The target is a bacterial GCN5 family acetyltransferase.

Target sequence: MIYRRATAADIEGMFRVRFAVQENKLSDPSLVTHEICRQMIEERGAGWVCEVGGEAVGFAIVDLSKANIWALFIEPAYERKGIGRKLHDEMVAWAFGKGLRKLWLGTDPGTRAEGFYRKAGWRAIGKEANGEIKFELEKHNFTPVQEPG

Starting binder sequence: MGFLRHYFSREYPVRLSLEELEEIAEEIARILRRRFPGVRFSVSRNRGMIFLKAGEDYVLALIRRGDKVVAVIISSKYRRILDRLAKRLIRER

Here is the predicted structure of the unmutated complex.
């Protein structure tokens, strides 16, 4: 497995990974153009990918300007291998290294993602109007998982 | 999260090959080019998924899941025409 910074060239693979993840509801699509993704990955924030055999199998994107976890997705066949936590920890460490003291995200309640974020040190601070749980992580509560090897 | 938090999708209880899904996407692209002649539509395959783009933007993905086809629509602008065309062309197979 190879972990590296993302570039705009990774955008198609990110869409593929996103659509491999089990899907949700019939709702209006969010406006996520190629240019918005490029700006987030290369200018406004940063991205990371995990590759296996030259193909992205997971990715993470942080919005530095809003201190927000914009994406963290793992292809289902590659779940439960530590990929999500490693991408998370690299992204969060980078963001705190840029001077942020706190990060936030929203996620659906009662999901594997909720459990993941609680185990990674995030604290629930309420519910949003859209039904998502809002989580916050303060820098002093961030404890990255030590990776063997 | 913020990346594609919401999108429209439909499942169709049909078993189609990736080649058949690609043919469907190409027919959709052909129809869209006639309807919207100033827009470049293209089709690509990426690891078992068929993508349709309008310019640089992904607007449709056709995916096999078991004995179903999933059509994911990621465009507000083309949502209604994509939903109608995918439904018709998938069901004709």

All structures and binding effects here are computed rather than measured, and they may be mistaken.

## Trial 1: L4→Q

The binder's L4 is a loop residue that rests against the target's F15, R18, F19 and V32, with a backbone hydrogen bond to R18. Mutating it to glutamine is predicted to be harmless but brings no real gain, so the starting design remains the current lead.

Q4 keeps the backbone bond and the packing on F15, F19 and V32. It also hydrogen-bonds to the target backbone at S30 and V32, which may offset the loss of a hydrophobic side chain.

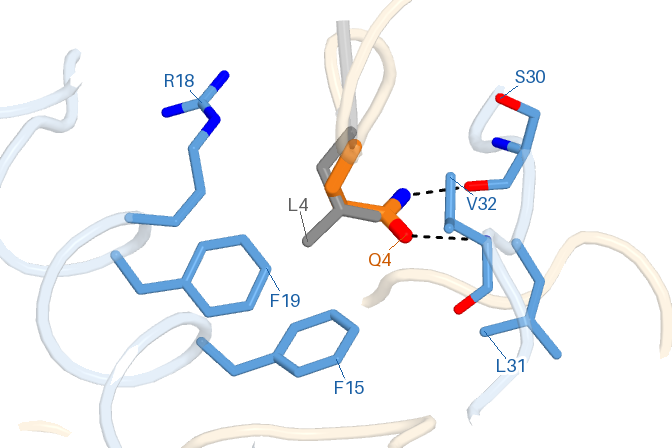
L4→Q beside the target's F15, R18, F19, S30 and V32, with the old side chain gray, the new one orange and target residues blue. Throughout, dashed lines are the polar contacts of just the one model drawn; a bond that most other predictions lack is treated as absent in the text.

## Trial 2: F51→T/E56→A

The binder's F51 extends from a strand onto the target's F15, R16 and F19, while its loop residue E56 touches the target's H34. The double mutant is a poorer predicted binder and is set aside.

T51 only grazes F19, and A56 scarcely reaches H34. Shorter side chains probably leave these surfaces less well covered, though either mutation could be responsible.

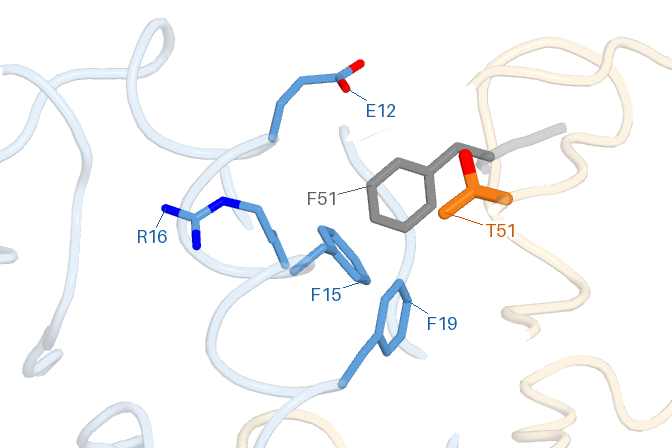
F51→T with the target's E12, F15, R16 and F19.

## Trial 3: G2→R/V59→I

The binder's G2, in the N-terminal loop, just brushes the target's V32 and W70. Its strand residue V59 has no lasting target contact. Together the mutations are predicted to be helpful, and both enter the current lead.

R2 packs against the target's W70 and W104 and forms a backbone-to-backbone hydrogen bond with W70. Next to it, the binder's M1 gains contacts with the target's F73 and L105 and a backbone bond to G106. Arginine's long, cationic side chain suits tryptophan rings and may help seat the terminus. I59 makes no steady contact, but an indirect contribution cannot be excluded.

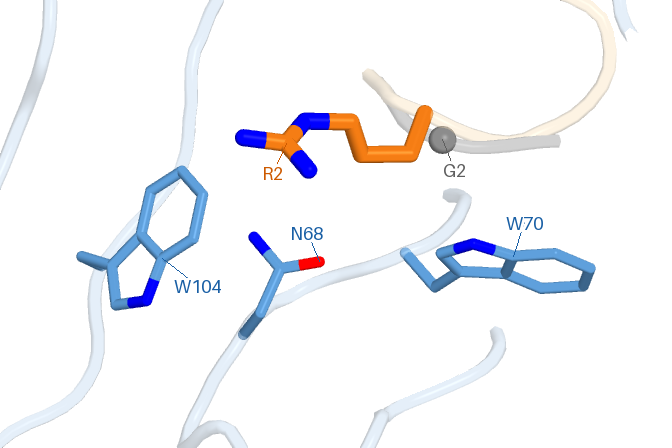
G2→R with the target's N68, W70 and W104.

## Trial 4: F3→Y

The binder's loop residue F3 sits among the target's F15, R18, V32, C37, F59, W70, A71 and F73, and its backbone bonds to that of W70. Tyrosine here is predicted to be very harmful, and F3 stays.

The variant yields no reliable bound structure. A plausible explanation is that this largely hydrophobic pocket fits phenylalanine closely, leaving neither room nor a partner for an added hydroxyl.

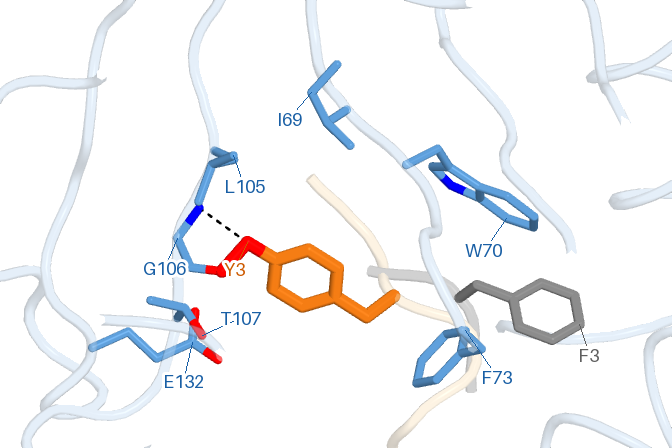
F3→Y with target residues including W70, F73, L105 and G106.

## Trial 5: M49→A/R80→K

On a binder strand, M49 lies against the target's R16, F19 and A20. The binder's helical R80 has no persistent contact with the target. This pair gives a better predicted binder, which becomes the current lead.

A49 touches only R16, and K80 remains away from the interface, so the contacts do not explain the gain. They do suggest that a bulky residue at position 49 is dispensable.

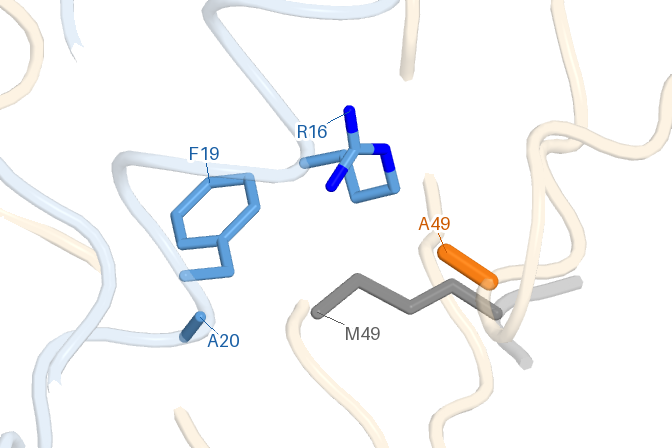
M49→A with the target's R16, F19 and A20.

## Trial 6: R45→M/D57→A

Both residues lie on binder strands. R45 hardly touches the target's E12, whereas D57 packs on the target's T33 and hydrogen-bonds to the backbone of H34. The result is a much poorer predicted binder, and neither mutation is kept.

M45 is just as marginal a contact, and A57 touches the target's L31 instead of T33 and H34. The binder's H6 and Y7 also lose hydrogen bonds to the target's S30 and S27. Removing the aspartate's hydrogen bond is a likely cause, although it is not tested alone.

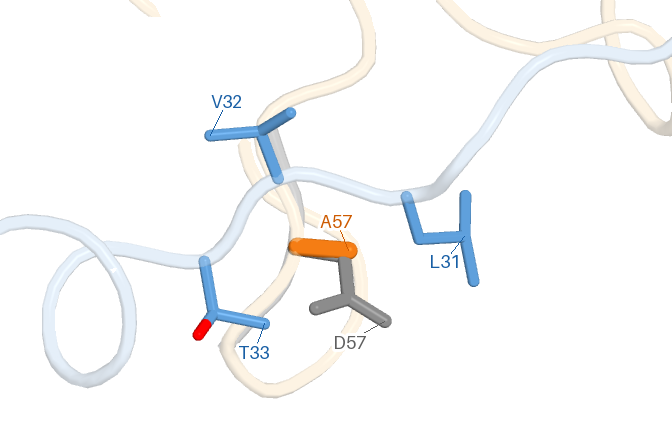
D57→A in the superimposed designs, with the target's L31, V32 and T33.

## Trial 7: F3→Q

Glutamine replaces the binder's F3, the ring enclosed by the target's F15, V32, F59, W70 and their neighbors. The mutation is predicted to be severely harmful and is dropped.

No dependable pose emerges. As with tyrosine, the pocket would have to accept a polar group, and here the aromatic packing would presumably be lost too.

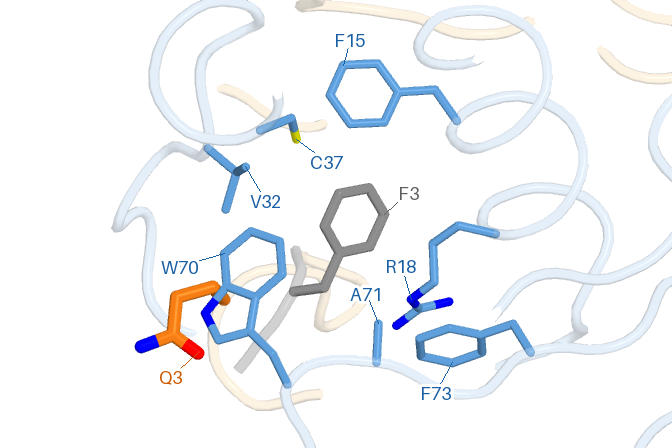
F3→Q with the target's F15, R18, V32, W70 and F73.

## Trial 8: F51→V/E56→G

In the current lead, the binder's F51 covers the target's E12, F15 and R16, and its E56 still meets the target's H34. Changing both makes a far poorer predicted binder, so the current lead stands.

The variant cannot be placed on the target with confidence. Valine is hydrophobic but probably too short to stand in for the ring, while glycine may loosen the loop. The same positions shrink in trial 2, so their roles remain entangled.

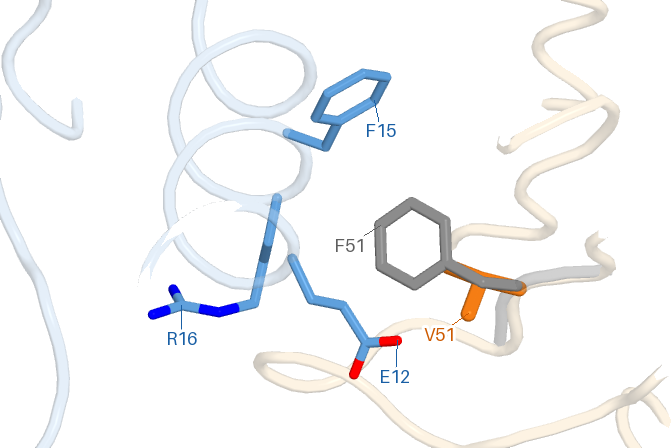
F51→V in the superimposed designs, with the target's E12, F15 and R16.

## Trial 9: F51→G/Y58→L

The binder's F51 and Y58 sit on neighboring strands and both pack on the target's E12 and F15. F51 also touches R16, and Y58 hydrogen-bonds to E12. These mutations are predicted to be highly harmful together and are discarded.

With no trustworthy pose, the reason must be inferred. Removing both rings would strip much of the cover from this target helix, and glycine may also destabilize the binder's sheet.

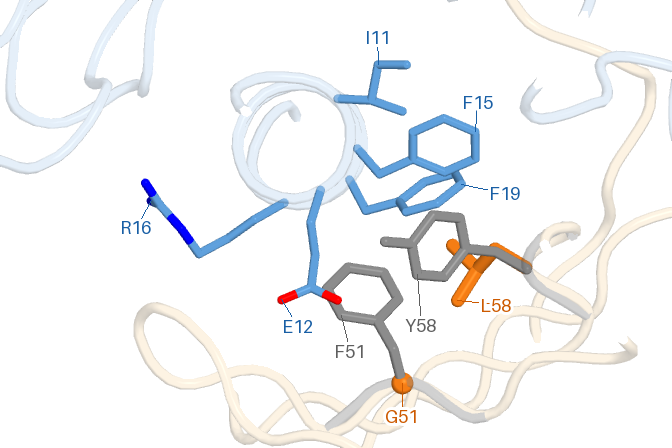
F51→G/Y58→L in the superimposed designs, with the target's E12, F15, R16 and F19.

## Trial 10: R65→Y

From a binder strand, R65 hydrogen-bonds to the backbone of the target's F19 and packs on Q22. Tyrosine in its place gives a much poorer predicted binder, and arginine is retained.

Y65 still touches Q22 but makes no bond to F19. Because this mutation comes alone, the loss can be assigned to position 65. Arginine's flexible reach and hydrogen-bond donors seem well suited to the backbone near the end of the target helix.

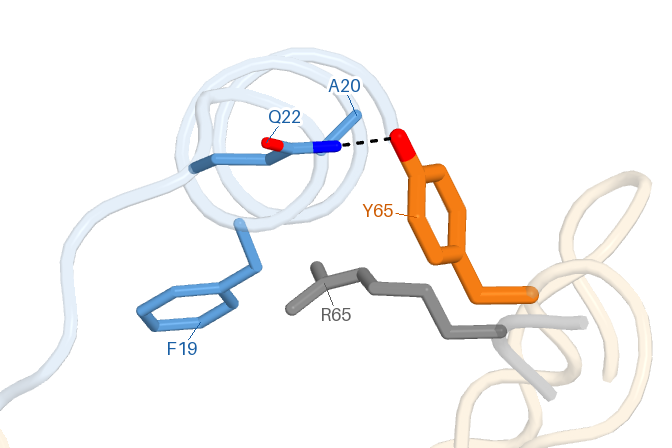
R65→Y with the target's F19, A20 and Q22.

## Trial 11: D57→E/R65→W

The binder's D57 and R65 each hydrogen-bond to the target backbone, at H34 and F19 respectively. Replacing them is predicted to be strongly harmful, leaving the current lead unchanged.

E57 keeps the negative charge but holds no steady contact. W65 packs on the target's R16, A20 and E75 without bonding to F19. New packing apparently fails to compensate for the lost hydrogen bonds, though the share of each mutation is unknown.

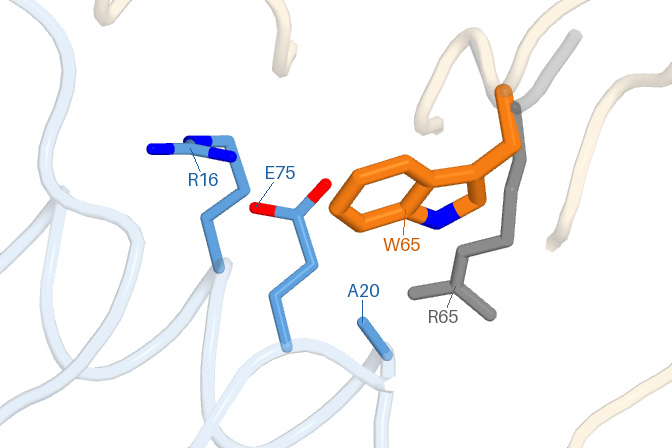
R65→W in the superimposed designs, with the target's R16, A20 and E75.

## Trial 12: F3→M

Methionine, hydrophobic but flexible, takes the place of the binder's F3 in the pocket lined by the target's F15, F59 and W70. The mutant is a far poorer predicted binder and is not adopted.

M3 keeps the backbone bond to W70 and packs on F15, F59, W70 and A71, but loses R18, V32, C37 and F73. Taken with the tyrosine and glutamine results, this suggests that the pocket needs both the shape and the nonpolar character of phenylalanine.

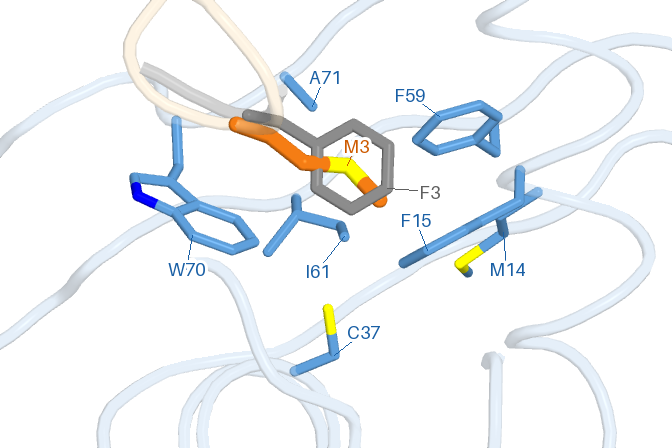
F3→M with target residues including F15, F59, W70 and A71.

## Trial 13: L4→F/D57→N

The binder's L4 packs on the target's F15, R18, F19 and V32, and its D57 engages the target's T33 and H34. The combination is predicted to be very harmful and is not carried forward.

F4 preserves most of leucine's contacts, but N57 only skims T33 and H34, without the hydrogen bond. The binder's H6, Y7 and F8 also lose backbone bonds to the target's S30 and S27. Every variant lacking D57 has fared badly, which implicates the aspartate, but each carries another mutation, and here the bulkier F4 may disturb the loop.

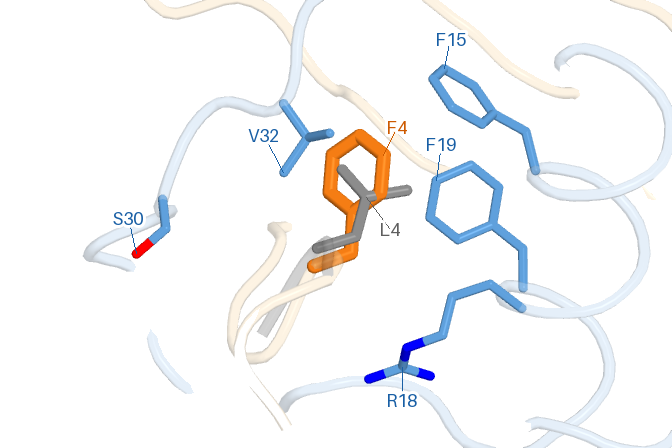
L4→F with the target's F15, R18, F19, S30 and V32.

## Trial 14: L4→M

This trial changes only the binder's L4, which lies between the target's F15, F19 and V32 and bonds to R18 through its backbone. Methionine is predicted to be harmful, so leucine stays.

The binder shifts on the target. M4 touches F15 and T33, the bond to R18 disappears, and the binder's R2 loses its backbone bond to the target's W70. Since glutamine is tolerated in trial 1, holding the loop in position may matter more than hydrophobicity alone.

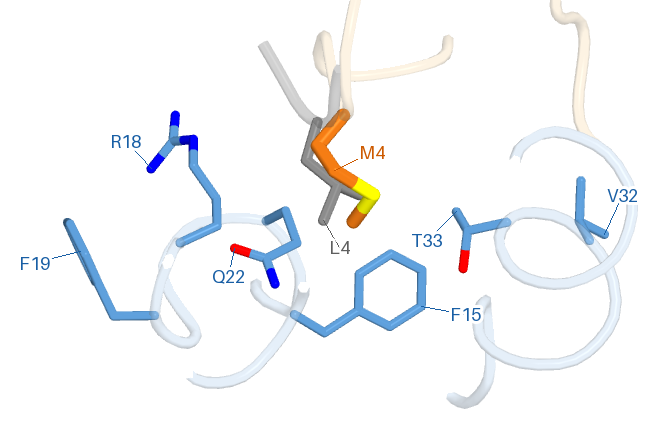
L4→M with the target's F15, R18, F19, V32 and T33.

## Trial 15: Y58→F/V72→A

The binder's Y58 packs on the target's E12 and F15 and hydrogen-bonds to E12, while its strand residue V72 touches the target's F19. The double mutant is a poorer predicted binder, and the current lead is kept.

F58 and A72 retain the same packing partners, but phenylalanine has no hydroxyl to offer E12. That missing bond is a plausible cause, as is thinner packing from alanine.

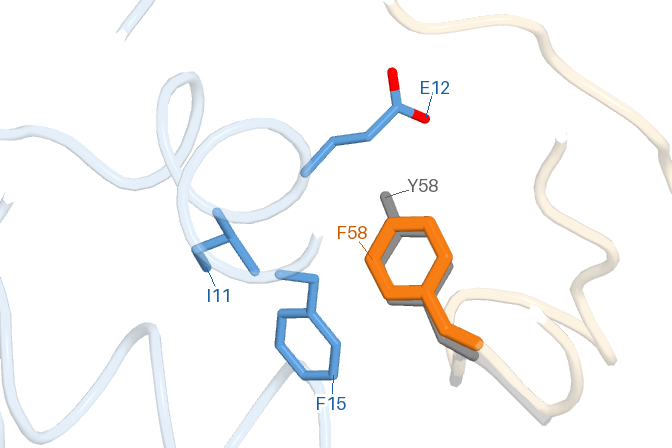
Y58→F with the target's I11, E12 and F15.

## Trial 16: R47→Y

The binder's loop residue R47 packs on the target's R16 and E55 and forms a salt bridge with E75, but its positive charge lies close to that of R16. Tyrosine is predicted to be helpful here, and the variant becomes the current lead.

Y47 keeps the packing on R16 and E55 and hydrogen-bonds to the target backbone at G54 and E55. These bonds, together with relief of the charge repulsion, probably outweigh the lost salt bridge.

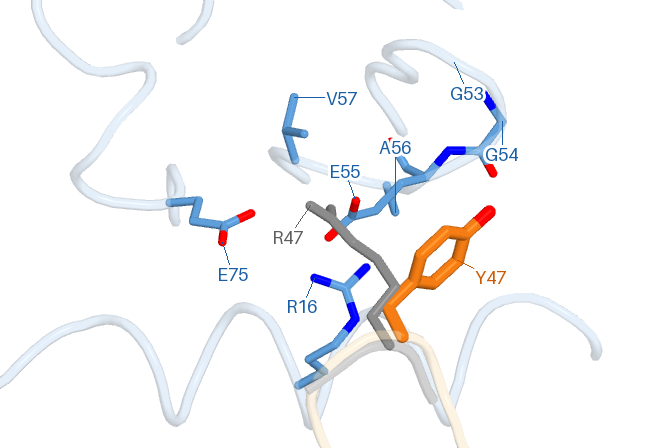
R47→Y with target residues including R16, G54, E55 and E75.

## The final design

The best design overall carries G2→R/R47→Y/M49→A/V59→I/R80→K. It is a far better predicted binder than the starting design, and its interface is modelled with confidence.

Final sequence: MRFLRHYFSREYPVRLSLEELEEIAEEIARILRRRFPGVRFSVSRNYGAIFLKAGEDYILALIRRGDKVVAVIISSKYRKILDRLAKRLIRER

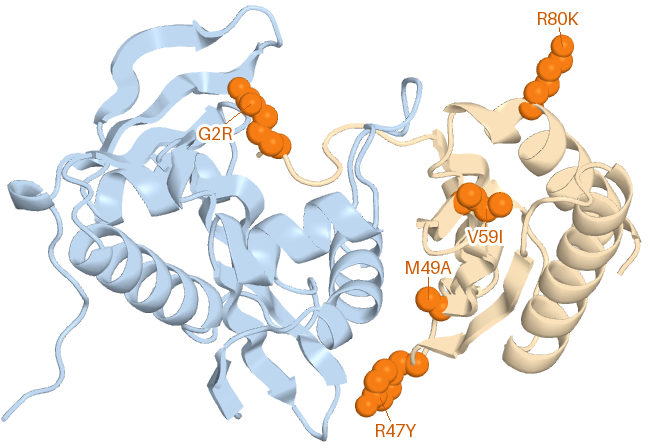
The final complex, with the target pale blue, the binder pale orange and side chains that differ from the start as orange spheres.

## What the target wants from a binder

The predictions favor an N-terminal loop anchored by phenylalanine at binder position 3, in the pocket around the target's F15, F59, W70 and F73. Tyrosine, glutamine and methionine all substitute badly. Beside it, the favored arrangement has R2 against the target's tryptophans and M1 reaching L105 and G106. Position 4 accepts leucine or glutamine, while methionine is best avoided.

On the binder's sheet, the predictions favor aromatic F51 and Y58 over the target helix bearing E12, F15 and R16, with the tyrosine hydroxyl bonded to E12. They also favor D57 and R65 as hydrogen-bond partners for the target backbone at H34 and F19. Of these residues, only R65 is tested alone. Near the target's R16, a neutral tyrosine at position 47 is preferred to arginine, and position 49 can be small.

The changes to avoid are shrinking the aromatic side chains, putting polar groups in the F3 pocket, and giving up hydrogen bonds to the target backbone in exchange for bulk.